# Minibinder variants against an HTH TetR-type protein

The target is an HTH TetR-type domain-containing protein from Pseudomonadota.

Target sequence: MRNSEKPVTPVPTPNQKPMKPGQTSAAPPFKRKRQSRAPELRRHELLQAATALFEEKGVAATAISDITERANVAKGTFYLYFASKDELIAALWKDYVDGFMQIADAVDASTARRAPQPGNILELIARLTHHALDHAALHRLVYGSADAAAIALCRQSDENILERLLASMQRNLAGAGWTKSERELQASLIFHGLDGALHRAIMPGGRIDRARFVRSVRRFAANALQLPDEAR

Starting binder: SSSLSSLSAAGKLIEALYLIRLAAARSAASASSGEELELRRFRFPYRDSDGRRREFSEEARVSPSAARRLRRALREVFPSS

Backbone model:
């Protein structure tokens, strides 16, 4: 019974919000048949289902009904969140890119009580690396599209993540004797080296030894910045 | 790579989202030097991968000058028929 398919009834939302789990949110009887979920959770579940299916059989072979079935929602529920597979793919990319900035903010918050120190740079790099590995399927999807991959990823790497890495180096290497242009070159080398290493690890498919990959990236970055690797 | 007109529907949506994010970031930097930001909506028709007509619609806080530049760039991503 635990591994059997659960009955899933559509939970239409009054304003694109899923119904609460185990409850109906309104007088209309249709909503009483189904546990509702928070709108952000339902959207996330659709994105997760689509990602898994795209990895298993590709975008072209994945029907919208496959996505709703995998996410355990009614077929019409997809259209409450996305007009098309193209919009879902763009939403995956947007969430992925926004996630790098959210991670940089979280690292800043978690280290706010500490004096600036070089280990904060390595923590940022490690957290960004984990985020990229969490989205390996999206990476393959974007780079598997010749028209989208080169533009989106190049612009992403040139504008936001590199700027946050450089700001972290500026803050955490004060007094280390580096010029501004040396910091900029080092940040660029680390970022593009990481991006290339991620690409080569992700594109073949299959399993990536995450712990080993992150340890290697941390060691590389520590050596490039002449820092001890404090997270051994 | 290729011209903007040869991008797939998903590629055009990703490019548009990138352009909007970049304009918003640059506008925020200019606001620290005193330029006023406004919440603006950017709407453009496009065809999805099934050939159906859809509308791209996103909001961003941008300066008036950035909004004008962004609209020009987005017209290149979503050329009218």
């Amino acid at each position: 019974m635990r591994n059997s398919e659960k009955p899933v009834t559509p939970v239409p939302t009054p304003n694109q919000k899923p119904m609460k789990p185990g409850q109906t949110s309104a007088a209309p009887p249709f909503k009483r048949k189904r546990q509702s979920r928070a709108p952000e959770l339902r959207r996330h579940e659709l994105l997760q289902a689509a990602t898994a299916l795209f990895e298993e059989k590709g975008v072209a072979a994945t029907a919208i009904s496959d996505i709703t079935e995998r996410a355990n929602v009614a077929k019409g529920t997809f259209y409450l969140y996305f007009a098309s597979k193209d919009e879902l793919i763009a939403a995956l990319w947007k969430d992925y890119v926004d996630g790098f900035m959210q991670i940089a903010d979280a690292v800043d918050a978690s280290t706010a009580r500490r004096a600036p120190q070089p280990g904060n740079i390595l923590e940022l790099i490690a957290r960004l690396t984990h985020h990229a590995l969490d989205h390996a399927a999206l990476h393959r999807l974007v780079y598997g599209s010749a028209d989208a991959a080169a533009i989106a990823l190049c612009r992403q790497s040139d504008e936001n993540i590199l700027e946050r890495l450089l700001a972290s180096m500026q803050r955490n290497l004060a007094g280390a004797g580096w010029t501004k242009s040396e910091r900029e070159l080092q940040a660029s080398l680390i970022f593009h080296g990481l991006d290339g290493a991620l690409h080569r690890a992700i594109m073949p498919g299959g399993r990536i030894d995450r712990a080993r990959f992150v340890r290697s990236v941390r060691r590389f970055a520590a050596n490039a910045l002449q820092l001890p690797d404090e997270a051994r | 790579s290729s011209s903007l007109s040869s991008l797939s529907a998903a590629g055009k949506l990703i490019e548009a989202l990138y352009l909007i994010r970049l304009a918003a970031a640059r506008s925020a930097a200019s606001a620290s030097s005193g330029e006023e930001l406004e919440l603006r909506r950017f709407r453009f028709p496009y065809r999805d991968s099934d050939g159906r007509r859809r509308e791209f619609s996103e909001e961003a806080r941008v300066s008036p000058s950035a909004a004008r530049r962004l609209r020009r760039a987005l017209r290149e991503v979503f050329p009218s028929s």

All structures and binding effects here are computed predictions, not measurements.

## Helix 2 and the strands

The first variant changes leucine 17 to isoleucine and leucine 22 to tyrosine, both in helix 2. In a word, the prediction is worse. The parent's Leu17 rests against target Trp93 and Lys94, while Leu22 has no lasting contact. The variant cannot be placed reliably, so the cause stays open.

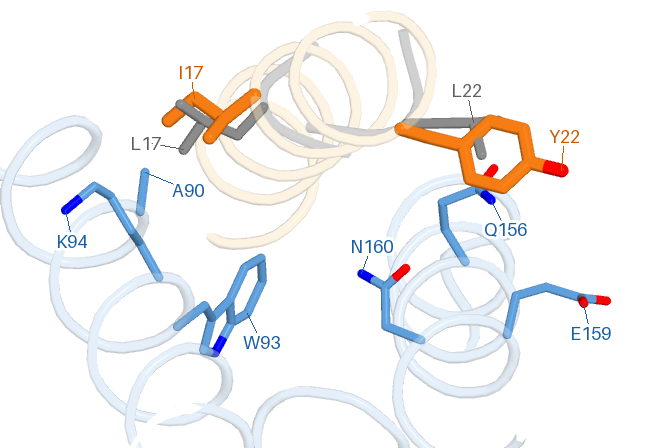
Leucine 17 to isoleucine and leucine 22 to tyrosine near target Trp93, Lys94 and Gln156, with old side chains gray, new ones orange and target residues blue. Dashes in these pictures mark polar contacts in a single prediction; the discussion ignores those that don't recur across predictions.

Changing isoleucine 14 to tyrosine and, in strand 1, tyrosine 46 to lysine decreases predicted affinity. Ile14 lies against target Ala90 and Trp93, and Tyr46 hydrogen-bonds to target Glu87. No dependable pose emerges; crowding at 14 or losing that bond could be responsible.

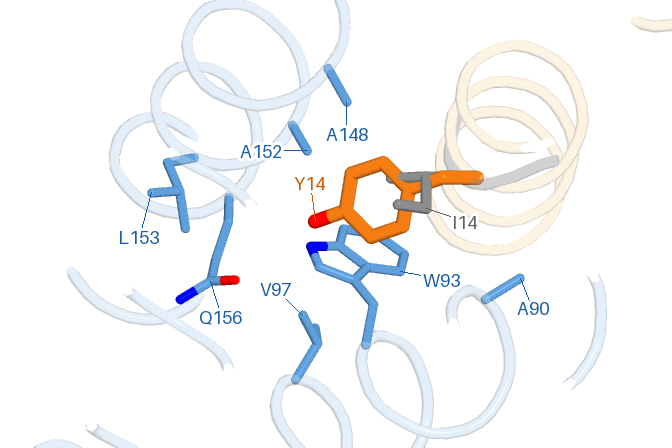
Isoleucine 14 to tyrosine, overlaid on the parent's pose, near target Ala90 and Trp93.

With glycine 11 to glutamine in helix 2 and glutamate 55 to aspartate in strand 2, modelled association is favored over the parent. Neither old residue has a steady contact. Gln11 hydrogen-bonds to the backbone of target Leu141, plausibly adding an anchor, while Asp55 grazes target Glu87. The binder shifts, gaining a bond from Tyr46 to target Ser84 and losing those from Ser8 to target Asp147. This variant becomes the parent.

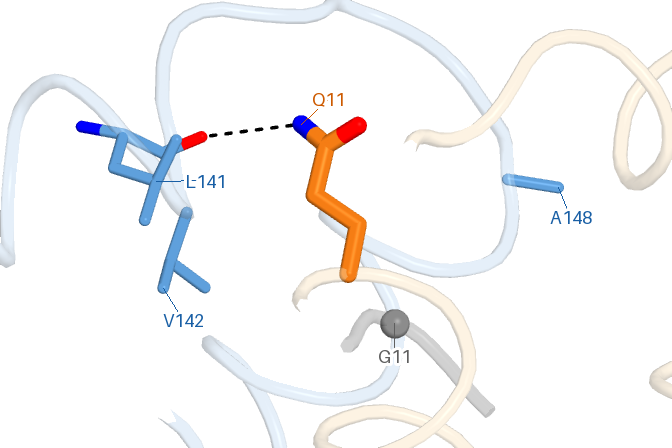
Glycine 11 to glutamine beside target Leu141 and Val142.

Glutamate 15 to tryptophan in helix 2, with glutamate 58 to glutamine in strand 2, comes out worse in the prediction. Glu15 only brushes target Leu153, whereas Trp15 covers Ala150, Leu153 and Cys154. However, position 58 loses its faint contact with target Lys94, and a shifted pose pulls Tyr18 off target Ala152 and Gln156. Added nonpolar contact need not help overall.

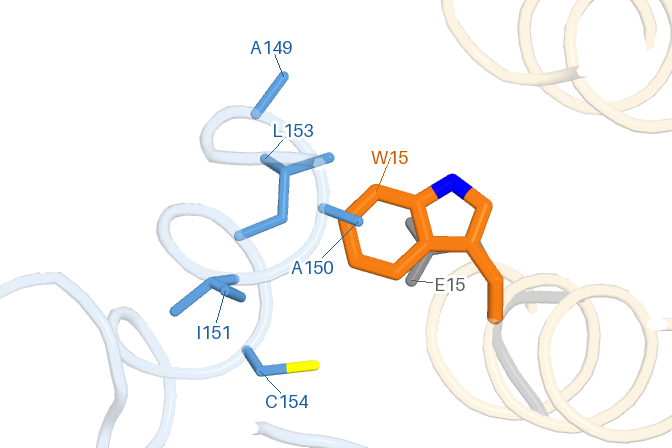
Glutamate 15 to tryptophan, with the parent overlaid on the new pose, near target Ala150, Leu153 and Cys154.

Together, serine 8 to proline, glutamine 11 to serine, tyrosine 18 to lysine and leucine 22 to alanine sharply decrease predicted affinity. Loop residue Ser8 has no steady partner, but Gln11 bonds to target Leu141, Tyr18 lies against target Trp93, Ala152, Leu153 and Gln156, and Leu22 meets that same Gln156. The pose becomes uncertain, and no single substitution can be blamed.

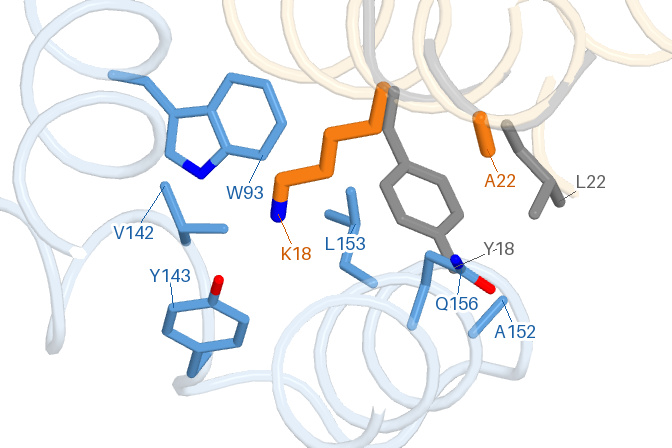
Tyrosine 18 to lysine and leucine 22 to alanine, overlaid on the parent's pose, near target Trp93 and Gln156.

For the binder carrying leucine 22 to phenylalanine and, in strand 2, phenylalanine 56 to leucine, modelled association is strongly disfavored. The parent sets Leu22 against target Gln156 and Phe56 against target Glu87. The variant has no reliable placement, suggesting that shape matters at one or both sites even when nonpolar character is kept.

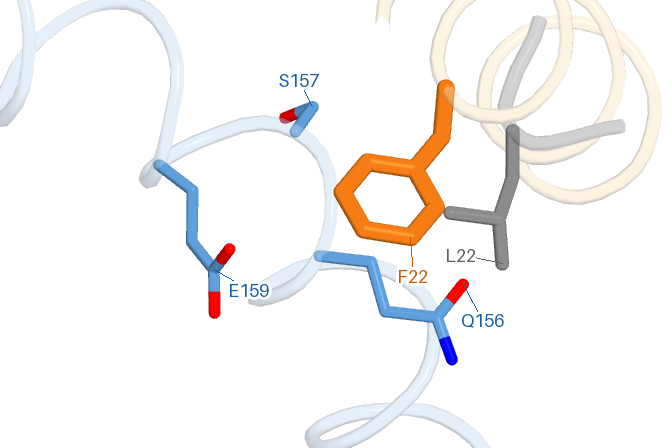
Leucine 22 to phenylalanine near target Gln156 and Glu159.

## The face toward target Trp93 and Cys154

The predicted verdict on leucine 17 to valine with tyrosine 18 to phenylalanine is worse. The pose moves, and position 17 trades target Ala90 for Lys94. Phe18 keeps target Trp93, Leu153 and Gln156 but loses Ala152. Both substitutions tried at 17 branch close to the backbone, which helices tolerate less well than leucine, though neither is tested alone.

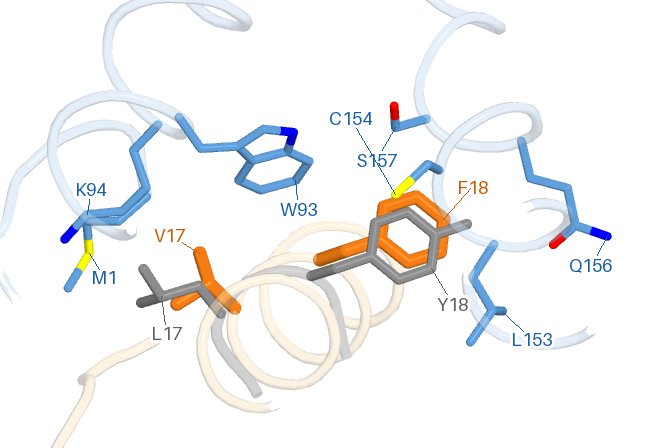
Leucine 17 to valine and tyrosine 18 to phenylalanine near target Trp93, Lys94 and Leu153.

Changing tyrosine 18 to lysine and leucine 37 to valine greatly increases predicted affinity. Lys18 retains the ring's contact with target Trp93 while adding hydrogen bonds to target Ser157 and the Cys154 backbone, and a salt bridge to Asp158. Its hydrocarbon stem and charged tip seem suited to this mixed surface. The binder shifts, bringing Leu4 onto target Leu153 and Leu7 onto Ala150. Loop position 37 has no steady contact either way, so lysine is the likelier contributor, although its earlier appearance shows that context matters. Both substitutions carry forward.

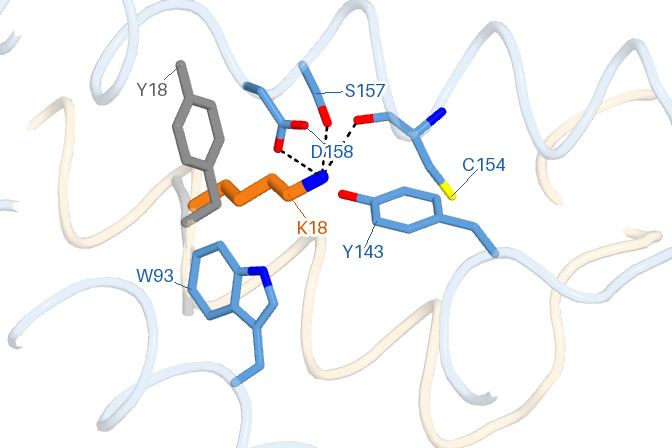
Tyrosine 18 to lysine, with the parent overlaid on the new pose, near target Trp93, Cys154, Ser157 and Asp158.

With leucine 7 to isoleucine, glutamate 15 to isoleucine, aspartate 50 to methionine and aspartate 55 to asparagine, modelled association is disfavored relative to the parent. Loop residue Ile7 adds contact with target Asp147, Met50 loses a faint one with target Lys85, and Asn55 still grazes target Glu87. Ile15 meets target Leu153 but cannot keep glutamate's hydrogen bond to Ser157, and Lys18 loses its salt bridge. These polar losses may outweigh the new packing.

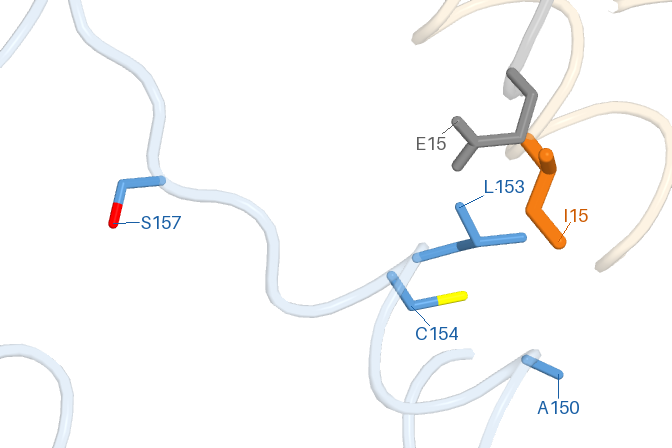
Glutamate 15 to isoleucine near target Leu153, Cys154 and Ser157.

## Strand 2 and its partners across the interface

Phenylalanine 56 to methionine with glutamate 58 to leucine is, in short, predicted to be far worse. The substitutions remove a ring lying on target Glu87 and a salt bridge to target Lys94, which leucine cannot form. Either loss might explain why no convincing pose remains.

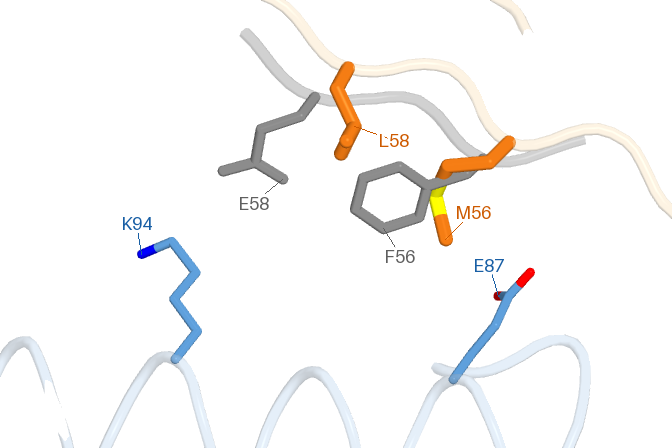
Phenylalanine 56 to methionine and glutamate 58 to leucine near target Glu87 and Lys94.

Changing lysine 18 to phenylalanine and arginine 54 to phenylalanine steeply lowers predicted affinity. Phenylalanine can reproduce neither Lys18's polar bonds nor the hydrogen bond from Arg54, in strand 2, to the backbone of target Ala83. The variant's placement is unresolved.

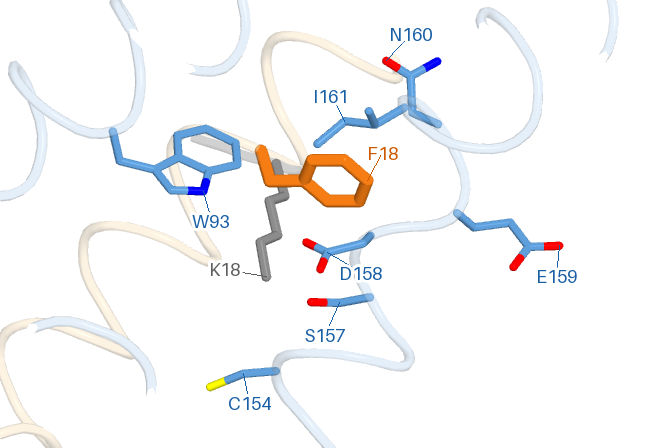
Lysine 18 to phenylalanine, overlaid on the parent's pose, near target Trp93, Cys154 and Asp158.

For glutamate 15 to alanine with phenylalanine 56 to glycine, computed association is less favorable than the parent's. Ala15 touches target Leu153, giving up Cys154 and the bond to Ser157, while Gly56 has no side chain to reach target Glu87. Binder Arg21 also leaves target Val97 and sits near Lys94, a like charge that probably repels it.

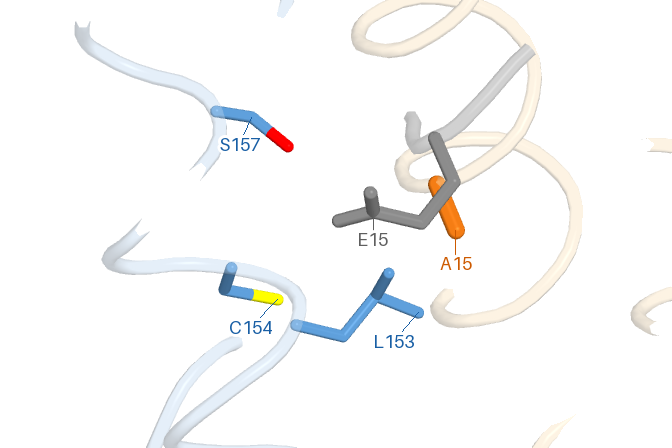
Glutamate 15 to alanine near target Leu153, Cys154 and Ser157.

## The loop at target Asp86 and the flanking contacts

The next variant combines serine 30 to alanine, serine 32 to glycine, serine 49 to threonine and alanine 73 to glutamate. The prediction, in a word, is better. Between the strands, Thr49 preserves serine's hydrogen bonds to target Asp86 and adds packing against Val59 and Ala60, presumably through its extra methyl group. The other positions have no steady target contact, so Thr49 is a plausible but unproven cause. Binder Glu15 loses target Cys154 and Leu22 loses target Asn160. This variant is the new parent.

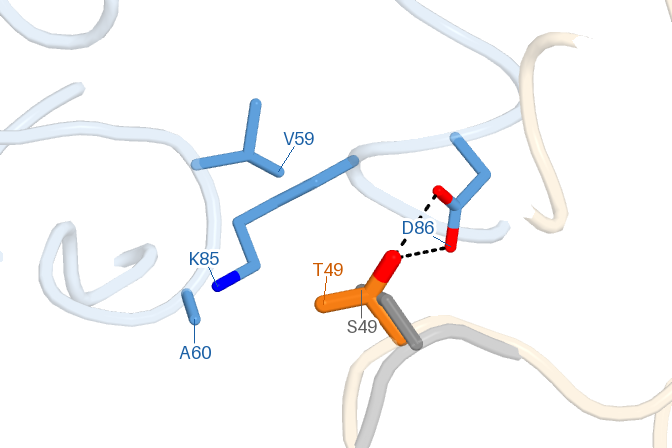
Serine 49 to threonine beside target Val59, Ala60 and Asp86.

Changing glutamine 11 to leucine and glutamate 58 to glutamine reduces predicted affinity. Leu11 touches target Tyr143 and Cys154 but forfeits glutamine's backbone hydrogen bond, by now to target Val142. Neutral Gln58 loses the salt bridge to target Lys94, and binder Arg21 again sits near that lysine. Both lost polar interactions may contribute.

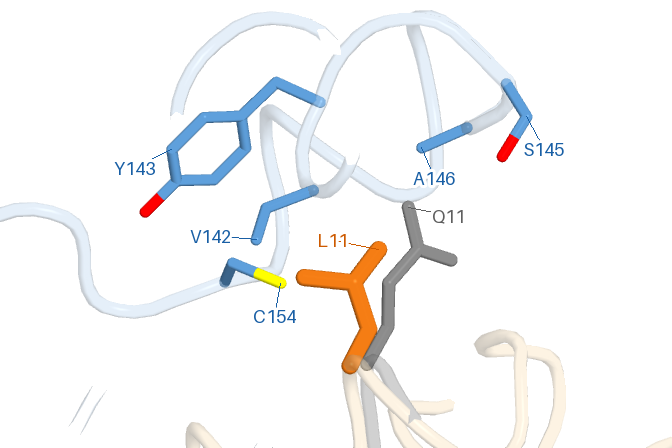
Glutamine 11 to leucine near target Val142, Tyr143 and Cys154.

With lysine 18 to threonine and, further along helix 2, alanine 25 to asparagine, modelled association is disfavored. Asn25 turns a glancing contact with target Asn160 into a hydrogen bond. Thr18, however, meets only target Gln156, apparently too short to span Trp93 and the Cys154 backbone. Binder Leu17 and Arg21 also lose target Trp93.

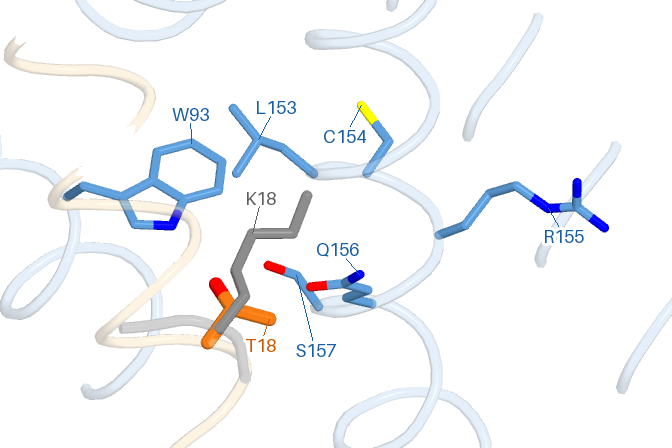
Lysine 18 to threonine near target Trp93, Cys154 and Gln156.

Leucine 22 to serine, serine 33 to arginine, threonine 49 to serine and glutamate 58 to leucine together give a far worse prediction. Loop residue Ser33 has no steady contact, but the other substitutions disturb Leu22's packing on target Glu159, Thr49's on target Val59 and Ala60, and Glu58's salt bridge. Without a trustworthy pose, their effects cannot be separated.

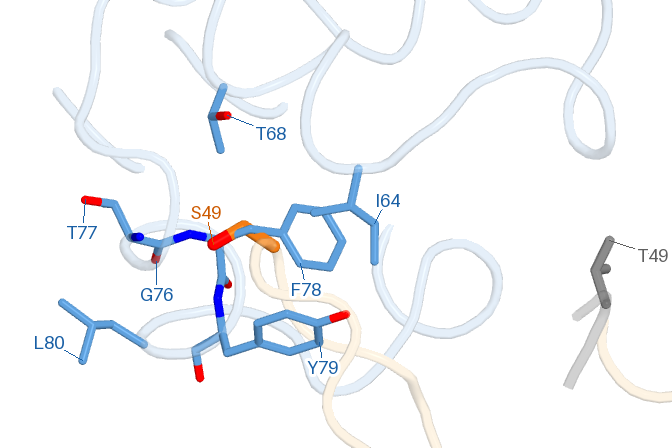
Threonine 49 to serine, overlaid on the parent's pose, with target Ile64, Phe78 and Tyr79.

Changing alanine 9 to arginine and aspartate 55 to proline cuts predicted affinity severely. Ala9, early in helix 2, sits against target Asp86, and Asp55 skims target Glu87. No credible pose results. Arginine may be too bulky despite its complementary charge, or proline may distort strand 2.

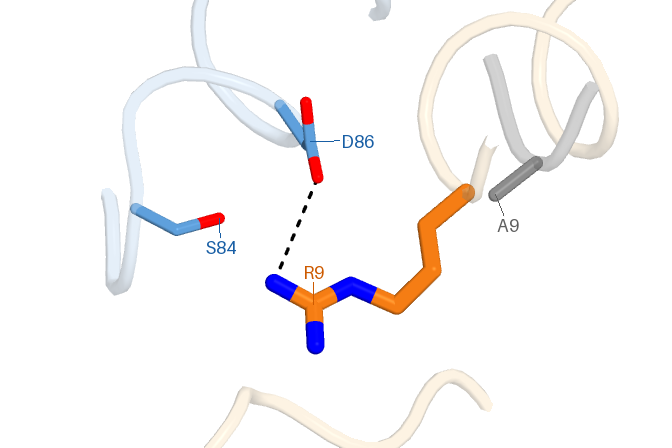
Alanine 9 to arginine near target Ser84 and Asp86.

## The overall design and what the predictions favor

The best design is the variant that introduces Thr49. It carries Gln11, Lys18, Ala30, Gly32, Val37, Thr49, Asp55 and Glu73, and is predicted to bind far better than the start, with a confidently modelled interface.

Final binder: SSSLSSLSAAQKLIEALKLIRLAAARSAAAAGSGEEVELRRFRFPYRDTDGRRRDFSEEARVSPSAARRLRRELREVFPSS

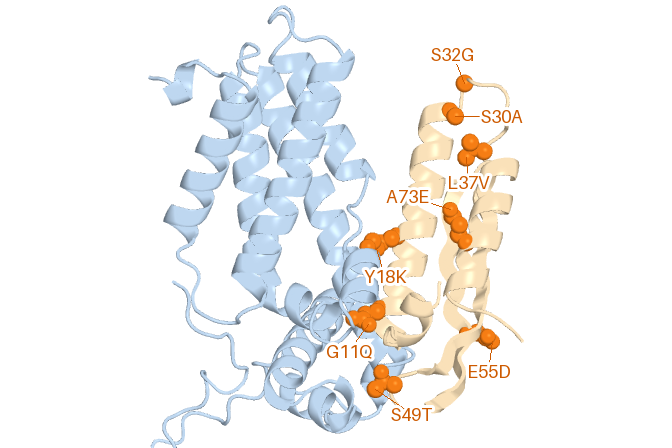
The final complex, with the target pale blue, the binder pale orange and side chains that differ from the start as orange spheres.

The predictions favor a helix with small residues at 9 and 10 beside target Asp86, and aliphatic Leu13, Ile14 and Leu17 over target Ala90 and Trp93. Long polar side chains suit positions 11 and 18, reaching the backbones of target Val142 and Cys154; Lys18's salt bridge to target Asp158 does not persist in the final model. Binder Arg21 and Arg26 pair with target Asp98 and Glu159.

On the strands and their connecting loop, the models favor Tyr46 and Phe56 at target Glu87, Thr49 at target Asp86, Arg54 at the target Ala83 backbone, and acidic residues at 50 and 58 facing target Lys85 and Lys94.

Although substitutions are never tested singly, the predictions argue against trading these polar anchors for nonpolar groups, making position 15 nonpolar, removing the ring at 56 or the charge at 58, and placing isoleucine or valine at 17.